Interviewer: The target is an anti-sigma factor antagonist from Armatimonadota, possibly a single domain of it: MTLKTRKIDEVMIVGVPGPNLDISSSDAFKIAMAPILASDRKVVLDLGDVEFMDSSALGSFLTCLRQLNAAGGDMKLCRMRKTIRNLFELVRMHRVFEILDTADEAAASFR

The starting nanobody, numbered sequentially along its chain: QVQLVESGGGLVQPGRSLRLSCAASGYDVDDYAKAWYRQAPGKQRELVASILVLGKTNYADSVKGRFTISRDNGKNTVYLQMNSLKPEDTAVYYCNVRIRNYWGQGTQVTVSS

Predicted structure:
């Protein structure tokens, strides 16, 4: 899995490839995230290309968040499609993550 | 139906304080993070502060240490305490319910001598 990365003002913006992030790709996602989590403390996942997620994907997001929080950092989400938003609301994950409309807005929200 | 009503804006001198309020009403609005945004003339709307359902807060660098977001779960009201106001804080301030993207009409804050 190849993550598209760029920085805005020291915030690492990570484009998650779609359309699916599920049990078949969750391990590859965690492997690809590992170097980012080791080097960066302010991380934004751009979900604009993601149309489907399952419980394994949600679990991997929580794992990444916990690792960043333990290191004094945070992970925020942006560009969430309606189907992913509905999933987050159903399982109450919208209570856990800060979710913004754009990558610029998410980068600006750090500190 | 969801309604967001901002209040507390006005004209104040630099260095003074204002407290903005956002009264949120409607189904399920208290289960979402809330935020204050602002928009100065000719500029894009920018995030000022946010508060998650579980109480975590975030602030823009330009207001950190001067502004405080808070909320009253019992009244579905979110506040923005704005201290040490500067002319650059002049803007229309908007209340927002995250994810659902409900917005209020805005309240004008003008900081001028």
């Amino acid at each position: 899995m190849t993550l598209k990365t760029r920085k805005i003002d020291e915030v690492m913006i990570v484009g998650v490839p779609g359309p699916n992030l599920d049990i078949s790709s969750s391990d590859a996602f965690k492997i690809a995230m590992a170097p980012i989590l080791a080097s960066d403390r302010k991380v934004v996942l751009d979900l604009g290309d993601v149309e489907f997620m399952d419980s394994s994907a949600l679990g991997s997001f929580l794992t990444c968040l916990r690792q960043l929080n333990a290191a004094g950092g945070d992970m925020k989400l942006c560009r969430m499609r309606k189907t992913i938003r509905n999933l987050f609301e159903l399982v109450r994950m919208h209570r856990v993550f800060e979710i913004l409309d754009t990558a610029d807005e998410a980068a600006a929200s750090f500190r | 139906q969801v309604q967001l009503v901002e209040s507390g804006g006005g004209l104040v001198q630099p260095g003074r304080s204002l407290r903005l309020s956002c009264a949120a009403s409607g189904y399920d609005v208290d289960d979402y993070a809330k935020a204050w945004y602002r928009q100065a003339p000719g500029k894009q709307r920018e995030l000022v502060a946010s508060i998650l359902v579980l109480g975590k807060t975030n602030y823009a660098d330009s207001v950190k240490g001067r502004f405080t977001i808070s909320r009253d779960n019992g009244k579905n009201t979110v506040y923005l305490q704005m201290n040490s106001l500067k002319p650059e804080d002049t803007a229309v301030y908007y209340c927002n319910v995250r994810i659902r993207n409900y917005w209020g009409q805005g309240t004008q804050v003008t900081v001028s001598s």

Designer: All structures and outcomes here are computed predictions, with no binding measurements behind them.

Interviewer: What does L54->V do in the binder's CDR2?

Designer: It comes out ahead in the prediction and becomes the reference. L54 only grazes target R95, whereas valine nestles against R95 and V96. The shorter side chain may let the loop sit closer, as binder L52 now also reaches target V96.

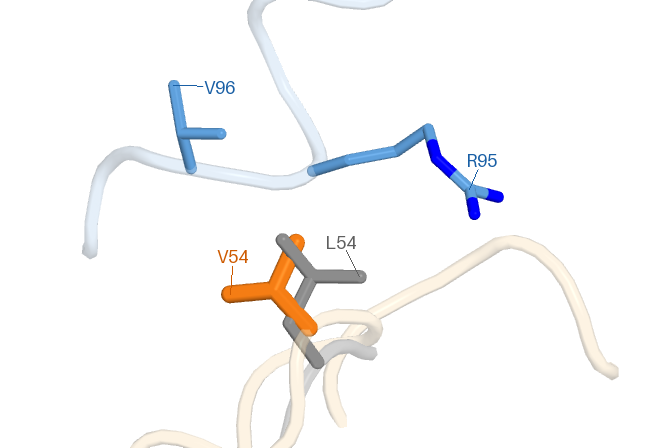
L54->V beside target R95 and V96, with old side chains gray, new ones orange and target residues blue. Here and below, any dashes link polar atoms that lie close in one sampled model; only those that persist from model to model count as bonds in the text.

Interviewer: And Y32->F, in CDR1?

Designer: That is predicted to weaken binding, so tyrosine stays. Both rings rest against target E89 and H94, but phenylalanine lacks the hydroxyl that hydrogen-bonds to E89. Losing that bond is the likely cost.

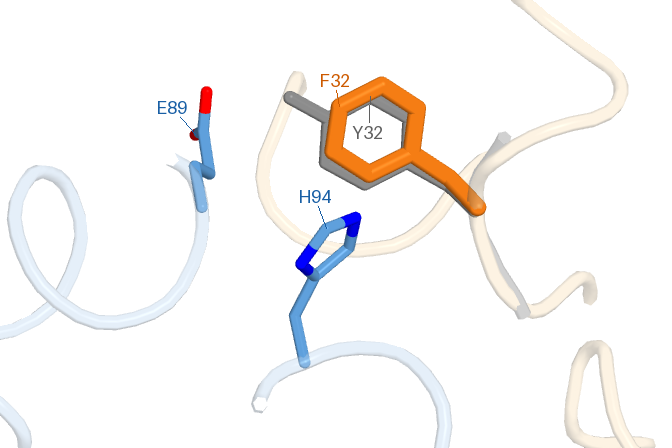
Y32->F with target E89 and H94.

Interviewer: How does L52->R/K56->R fare in CDR2?

Designer: It ranks higher and is the new reference. Like the leucine, R52 lies against target F97 and E98, but it adds a salt bridge to D74 and a hydrogen bond to the V96 backbone. R56 keeps lysine's salt bridge to target D74 and also bonds to N69 and the G73 backbone. Arginine's broad tip can serve several partners, though either mutation could account for the gain.

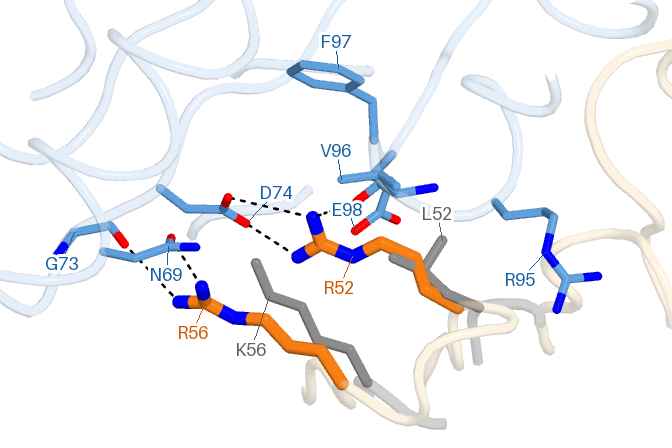
L52->R/K56->R near target N69, G73, D74 and V96 to E98.

Interviewer: What about Y32->A/Y59->M/I99->V/N101->F?

Designer: It falls far behind in the prediction and is set aside. No reliable binding arrangement emerges, so only the old contacts offer clues. Alanine cannot reproduce Y32's bond to target E89, valine shortens a side chain lying against target R85 and I99, and phenylalanine cannot make N101's hydrogen bond to target D101. Y59 merely brushes target R111. The blame can't be divided.

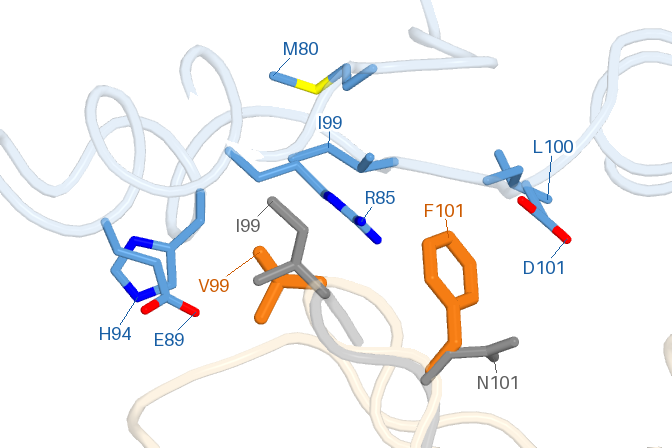
I99->V/N101->F near target R85, I99 and D101.

Interviewer: What happens with R98->H/R100->E in CDR3?

Designer: This step is expected to reduce affinity sharply, and its placement is uncertain. In the reference, R98 forms a salt bridge with target E98, and R100 forms one with target E89 while sitting near the like-charged R85. Histidine is shorter and mostly neutral, and glutamate might suit R85 but repel E89. Both arginines stay.

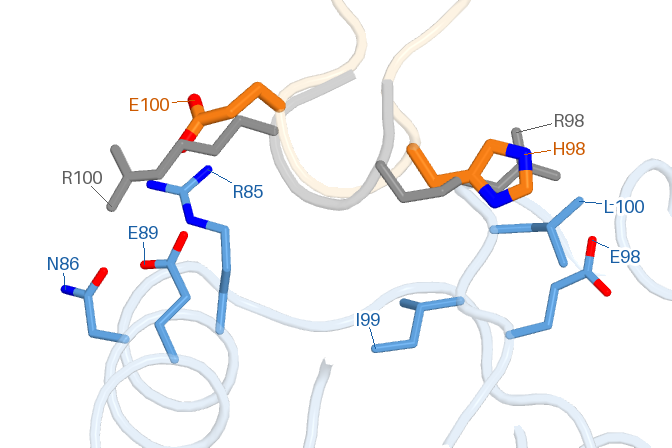
R98->H/R100->E laid onto the reference's pose, near target R85, E89 and E98.

Interviewer: And R98->N alone?

Designer: It ranks much lower. Asparagine touches target I99 and bonds to its backbone, but arginine's salt bridge to E98 and contact with L100 are gone. Binder Y32 also loses its bond to target E89, suggesting that the disturbance spreads beyond CDR3.

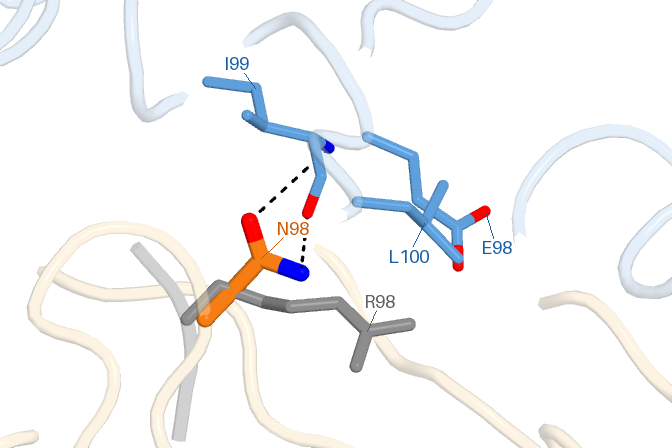
R98->N with target E98, I99 and L100.

Interviewer: What comes of A33->N/R52->L/I99->L/R100->L?

Designer: It is predicted to strengthen binding greatly and takes over as the reference. A33 has no lasting contact, while asparagine hydrogen-bonds to the backbone of target H94 and F97 and leans on R95. Binder L99 keeps isoleucine's contacts with target R85 and I99 and extends to E89 and H94. Leucine at 100 gives up the salt bridge to target E89 but removes a positive charge beside R85.

Leucine returns at 52, touching only target E98, so the arginine there is dispensable in this combination. No single mutation can take the credit.

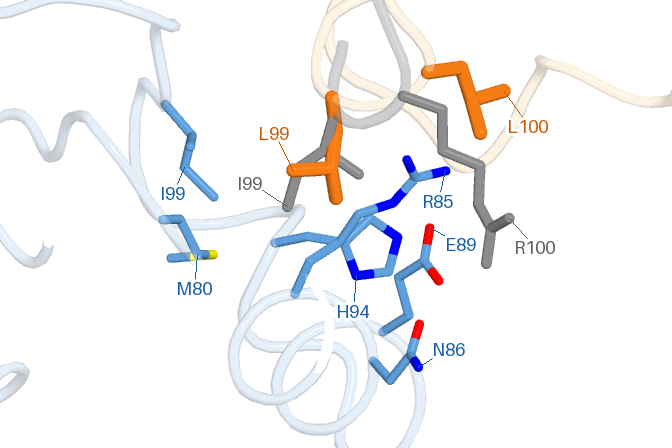
I99->L/R100->L near target R85, E89, H94 and I99.

Interviewer: How about N33->G/K34->N/V54->L/L99->I?

Designer: That ranks far lower, without a dependable docked structure, and the reference stands. Glycine removes the amide that bonds to the target backbone, while 54 and 99 revert to residues that made fewer contacts earlier. Binder K34 has no stable target contact, so the interface doesn't reveal its role.

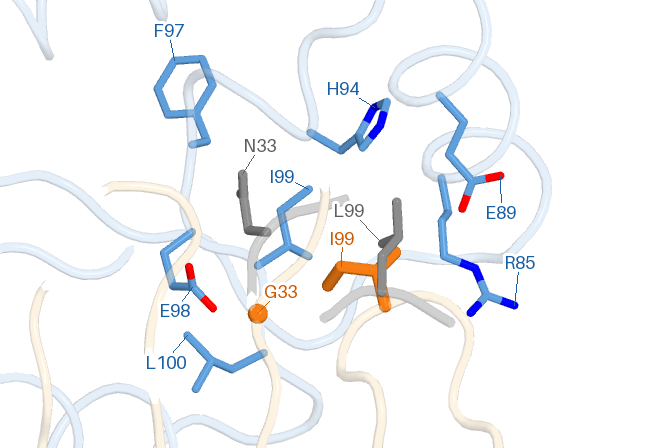
N33->G/L99->I near target R85, E89, H94 and F97.

Interviewer: What does R98->K do?

Designer: It is predicted to weaken binding severely. Lysine keeps the charge but only skims target E98, I99, L100 and E105, forming no salt bridge. A new hydrogen bond from binder Y37 to target E105 doesn't compensate. Arginine's reach and flat, forked tip seem to matter as well as its charge.

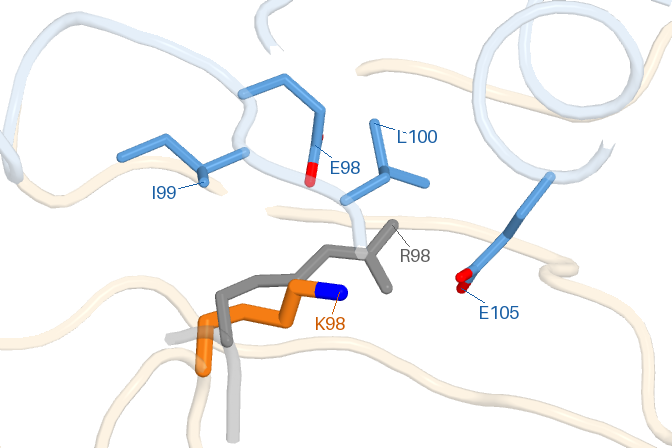
R98->K with target E98, I99, L100 and E105.

Interviewer: And S50->T/L52->P, in CDR2?

Designer: The pair comes out far behind in the prediction, with no trustworthy pose. In the reference, S50 hydrogen-bonds to target E98 and L52 rests against it. Threonine's extra methyl might crowd that spot, or proline might distort the binder's backbone.

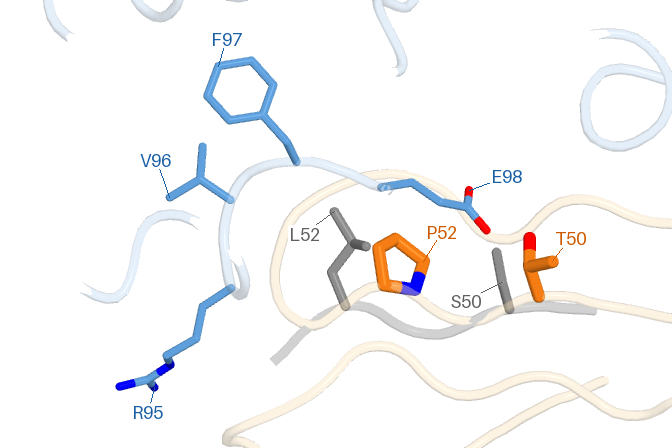
S50->T/L52->P near target V96, F97 and E98.

Interviewer: What is the result of D31->W/S50->N?

Designer: It is expected to reduce affinity and isn't kept. Binder D31, in CDR1, forms salt bridges with target R92 and R95 and hydrogen-bonds to H94. Tryptophan retains only the backbone bond to H94. Since N50 still bonds to target E98, the lost negative charge is the likelier cause, though it isn't isolated.

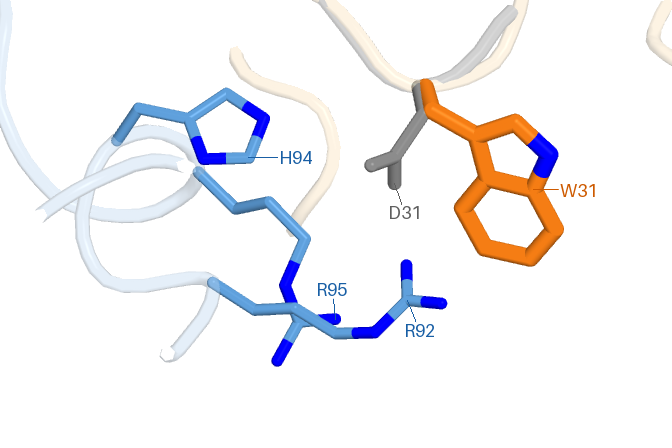
D31->W with target R92, H94 and R95.

Interviewer: What about R98->G?

Designer: It ranks much lower. Glycine makes no lasting contact, leaving target E98 and L100 without the arginine, and binder D31 and L99 shed contacts too. Framework R45 gains salt bridges to target D101 and E105, but these apparently can't replace the anchor in CDR3.

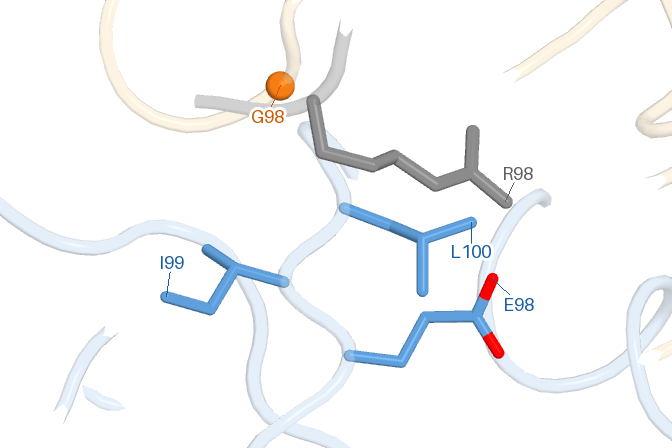
R98->G with target E98, I99 and L100.

Interviewer: How does D31->Q/L52->W compare?

Designer: It comes out behind in the prediction. Tryptophan keeps leucine's contact with target E98, spreads onto V96 and bonds to its backbone, while binder R98 loses touch with target L100. Glutamine hydrogen-bonds to target R95 but forms neither of aspartate's salt bridges. This again points to the charge at 31, with tryptophan's own effect unresolved.

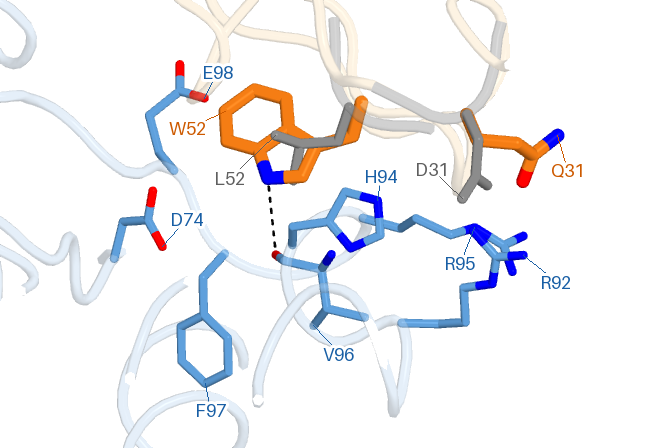
D31->Q/L52->W near target R92, R95, V96 and E98.

Interviewer: And N33->P/L99->F?

Designer: Binding is predicted to weaken, so the reference is unchanged. Phenylalanine covers the same target residues as leucine, and position 99 gains a backbone bond to R85. Proline only brushes target H94 and cannot donate asparagine's bonds to the H94 and F97 backbone. That looks like the main loss, although the pairing leaves it unproven.

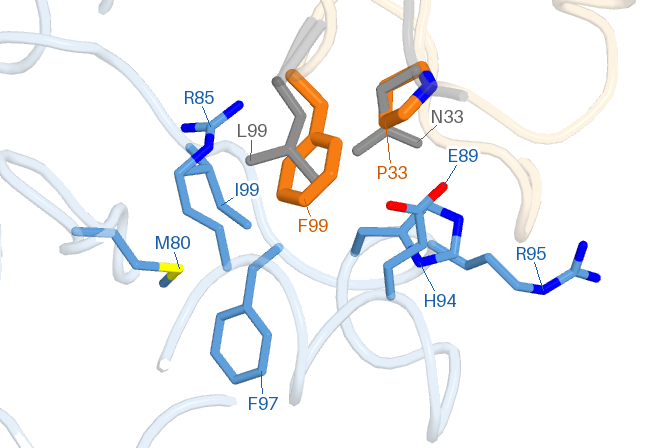
N33->P/L99->F near target R85, E89, H94 and F97.

Interviewer: What follows from K34->N/V54->L/T57->I/L99->I?

Designer: It ranks far lower, and no convincing complex forms even with N33 retained. The reversions could loosen V54's fit against target R95 and V96, and L99's against E89 and H94. Yet earlier designs dock with both old residues, and binder K34 and T57 make no consistent target contact, so the contacts don't fully explain it.

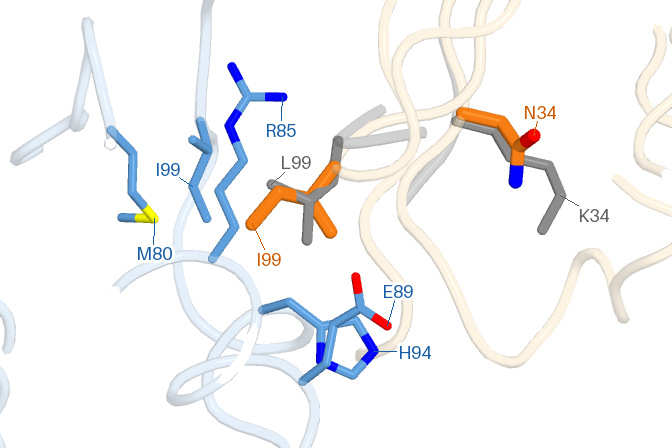
K34->N/L99->I near target R85, E89, H94 and I99.

Interviewer: And L52->A/R56->F?

Designer: A large drop in affinity is expected, and the binder has no well-defined position. Alanine probably falls short of target E98, which leucine touches. Phenylalanine can make neither R56's salt bridge to target D74 nor its hydrogen bond to N69. Either loss could contribute.

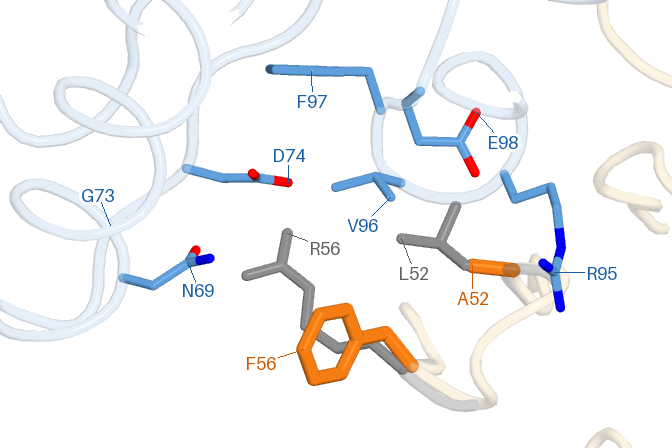
L52->A/R56->F laid onto the reference's pose, near target N69, D74 and E98.

Interviewer: Which design is best overall?

Designer: The reference from step seven, which carries A33->N/L54->V/K56->R/I99->L/R100->L. It ranks far higher than the start, and its interface is predicted with confidence.

Its sequence is: QVQLVESGGGLVQPGRSLRLSCAASGYDVDDYNKAWYRQAPGKQRELVASILVVGRTNYADSVKGRFTISRDNGKNTVYLQMNSLKPEDTAVYYCNVRLLNYWGQGTQVTVSS

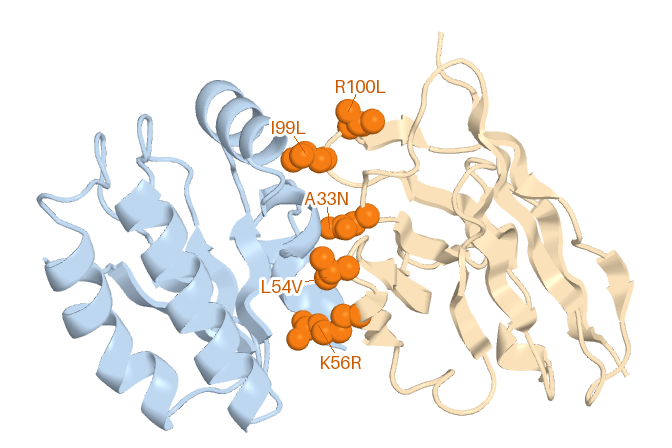
The whole final complex, with the target pale blue, the binder pale orange and side chains that differ from the start as orange spheres.

Interviewer: So what does this target want from a binder?

Designer: The predictions most clearly favor arginine at binder position 98, pairing with target E98 and resting on L100. Single mutations also support tyrosine at 32, bonding to target E89, and compact valine at 54, against target R95 and V96.

Combined mutations suggest aspartate at 31 for target R92 and R95, asparagine at 33 for the H94 and F97 backbone, and arginine at 56 for N69 and D74. They also support leucine at 99, spanning target R85, E89, H94 and I99. Around target E98, the best design keeps a hydrogen-bonding serine at 50 and a leucine at 52.

The predictions argue against replacing R98, even with lysine, or removing Y32's hydroxyl. Less directly, they disfavor a neutral residue at 31, proline at 33 or 52, and phenylalanine at 56. Contacts gained elsewhere generally don't make up for losing these well-placed charges and hydrogen bonds.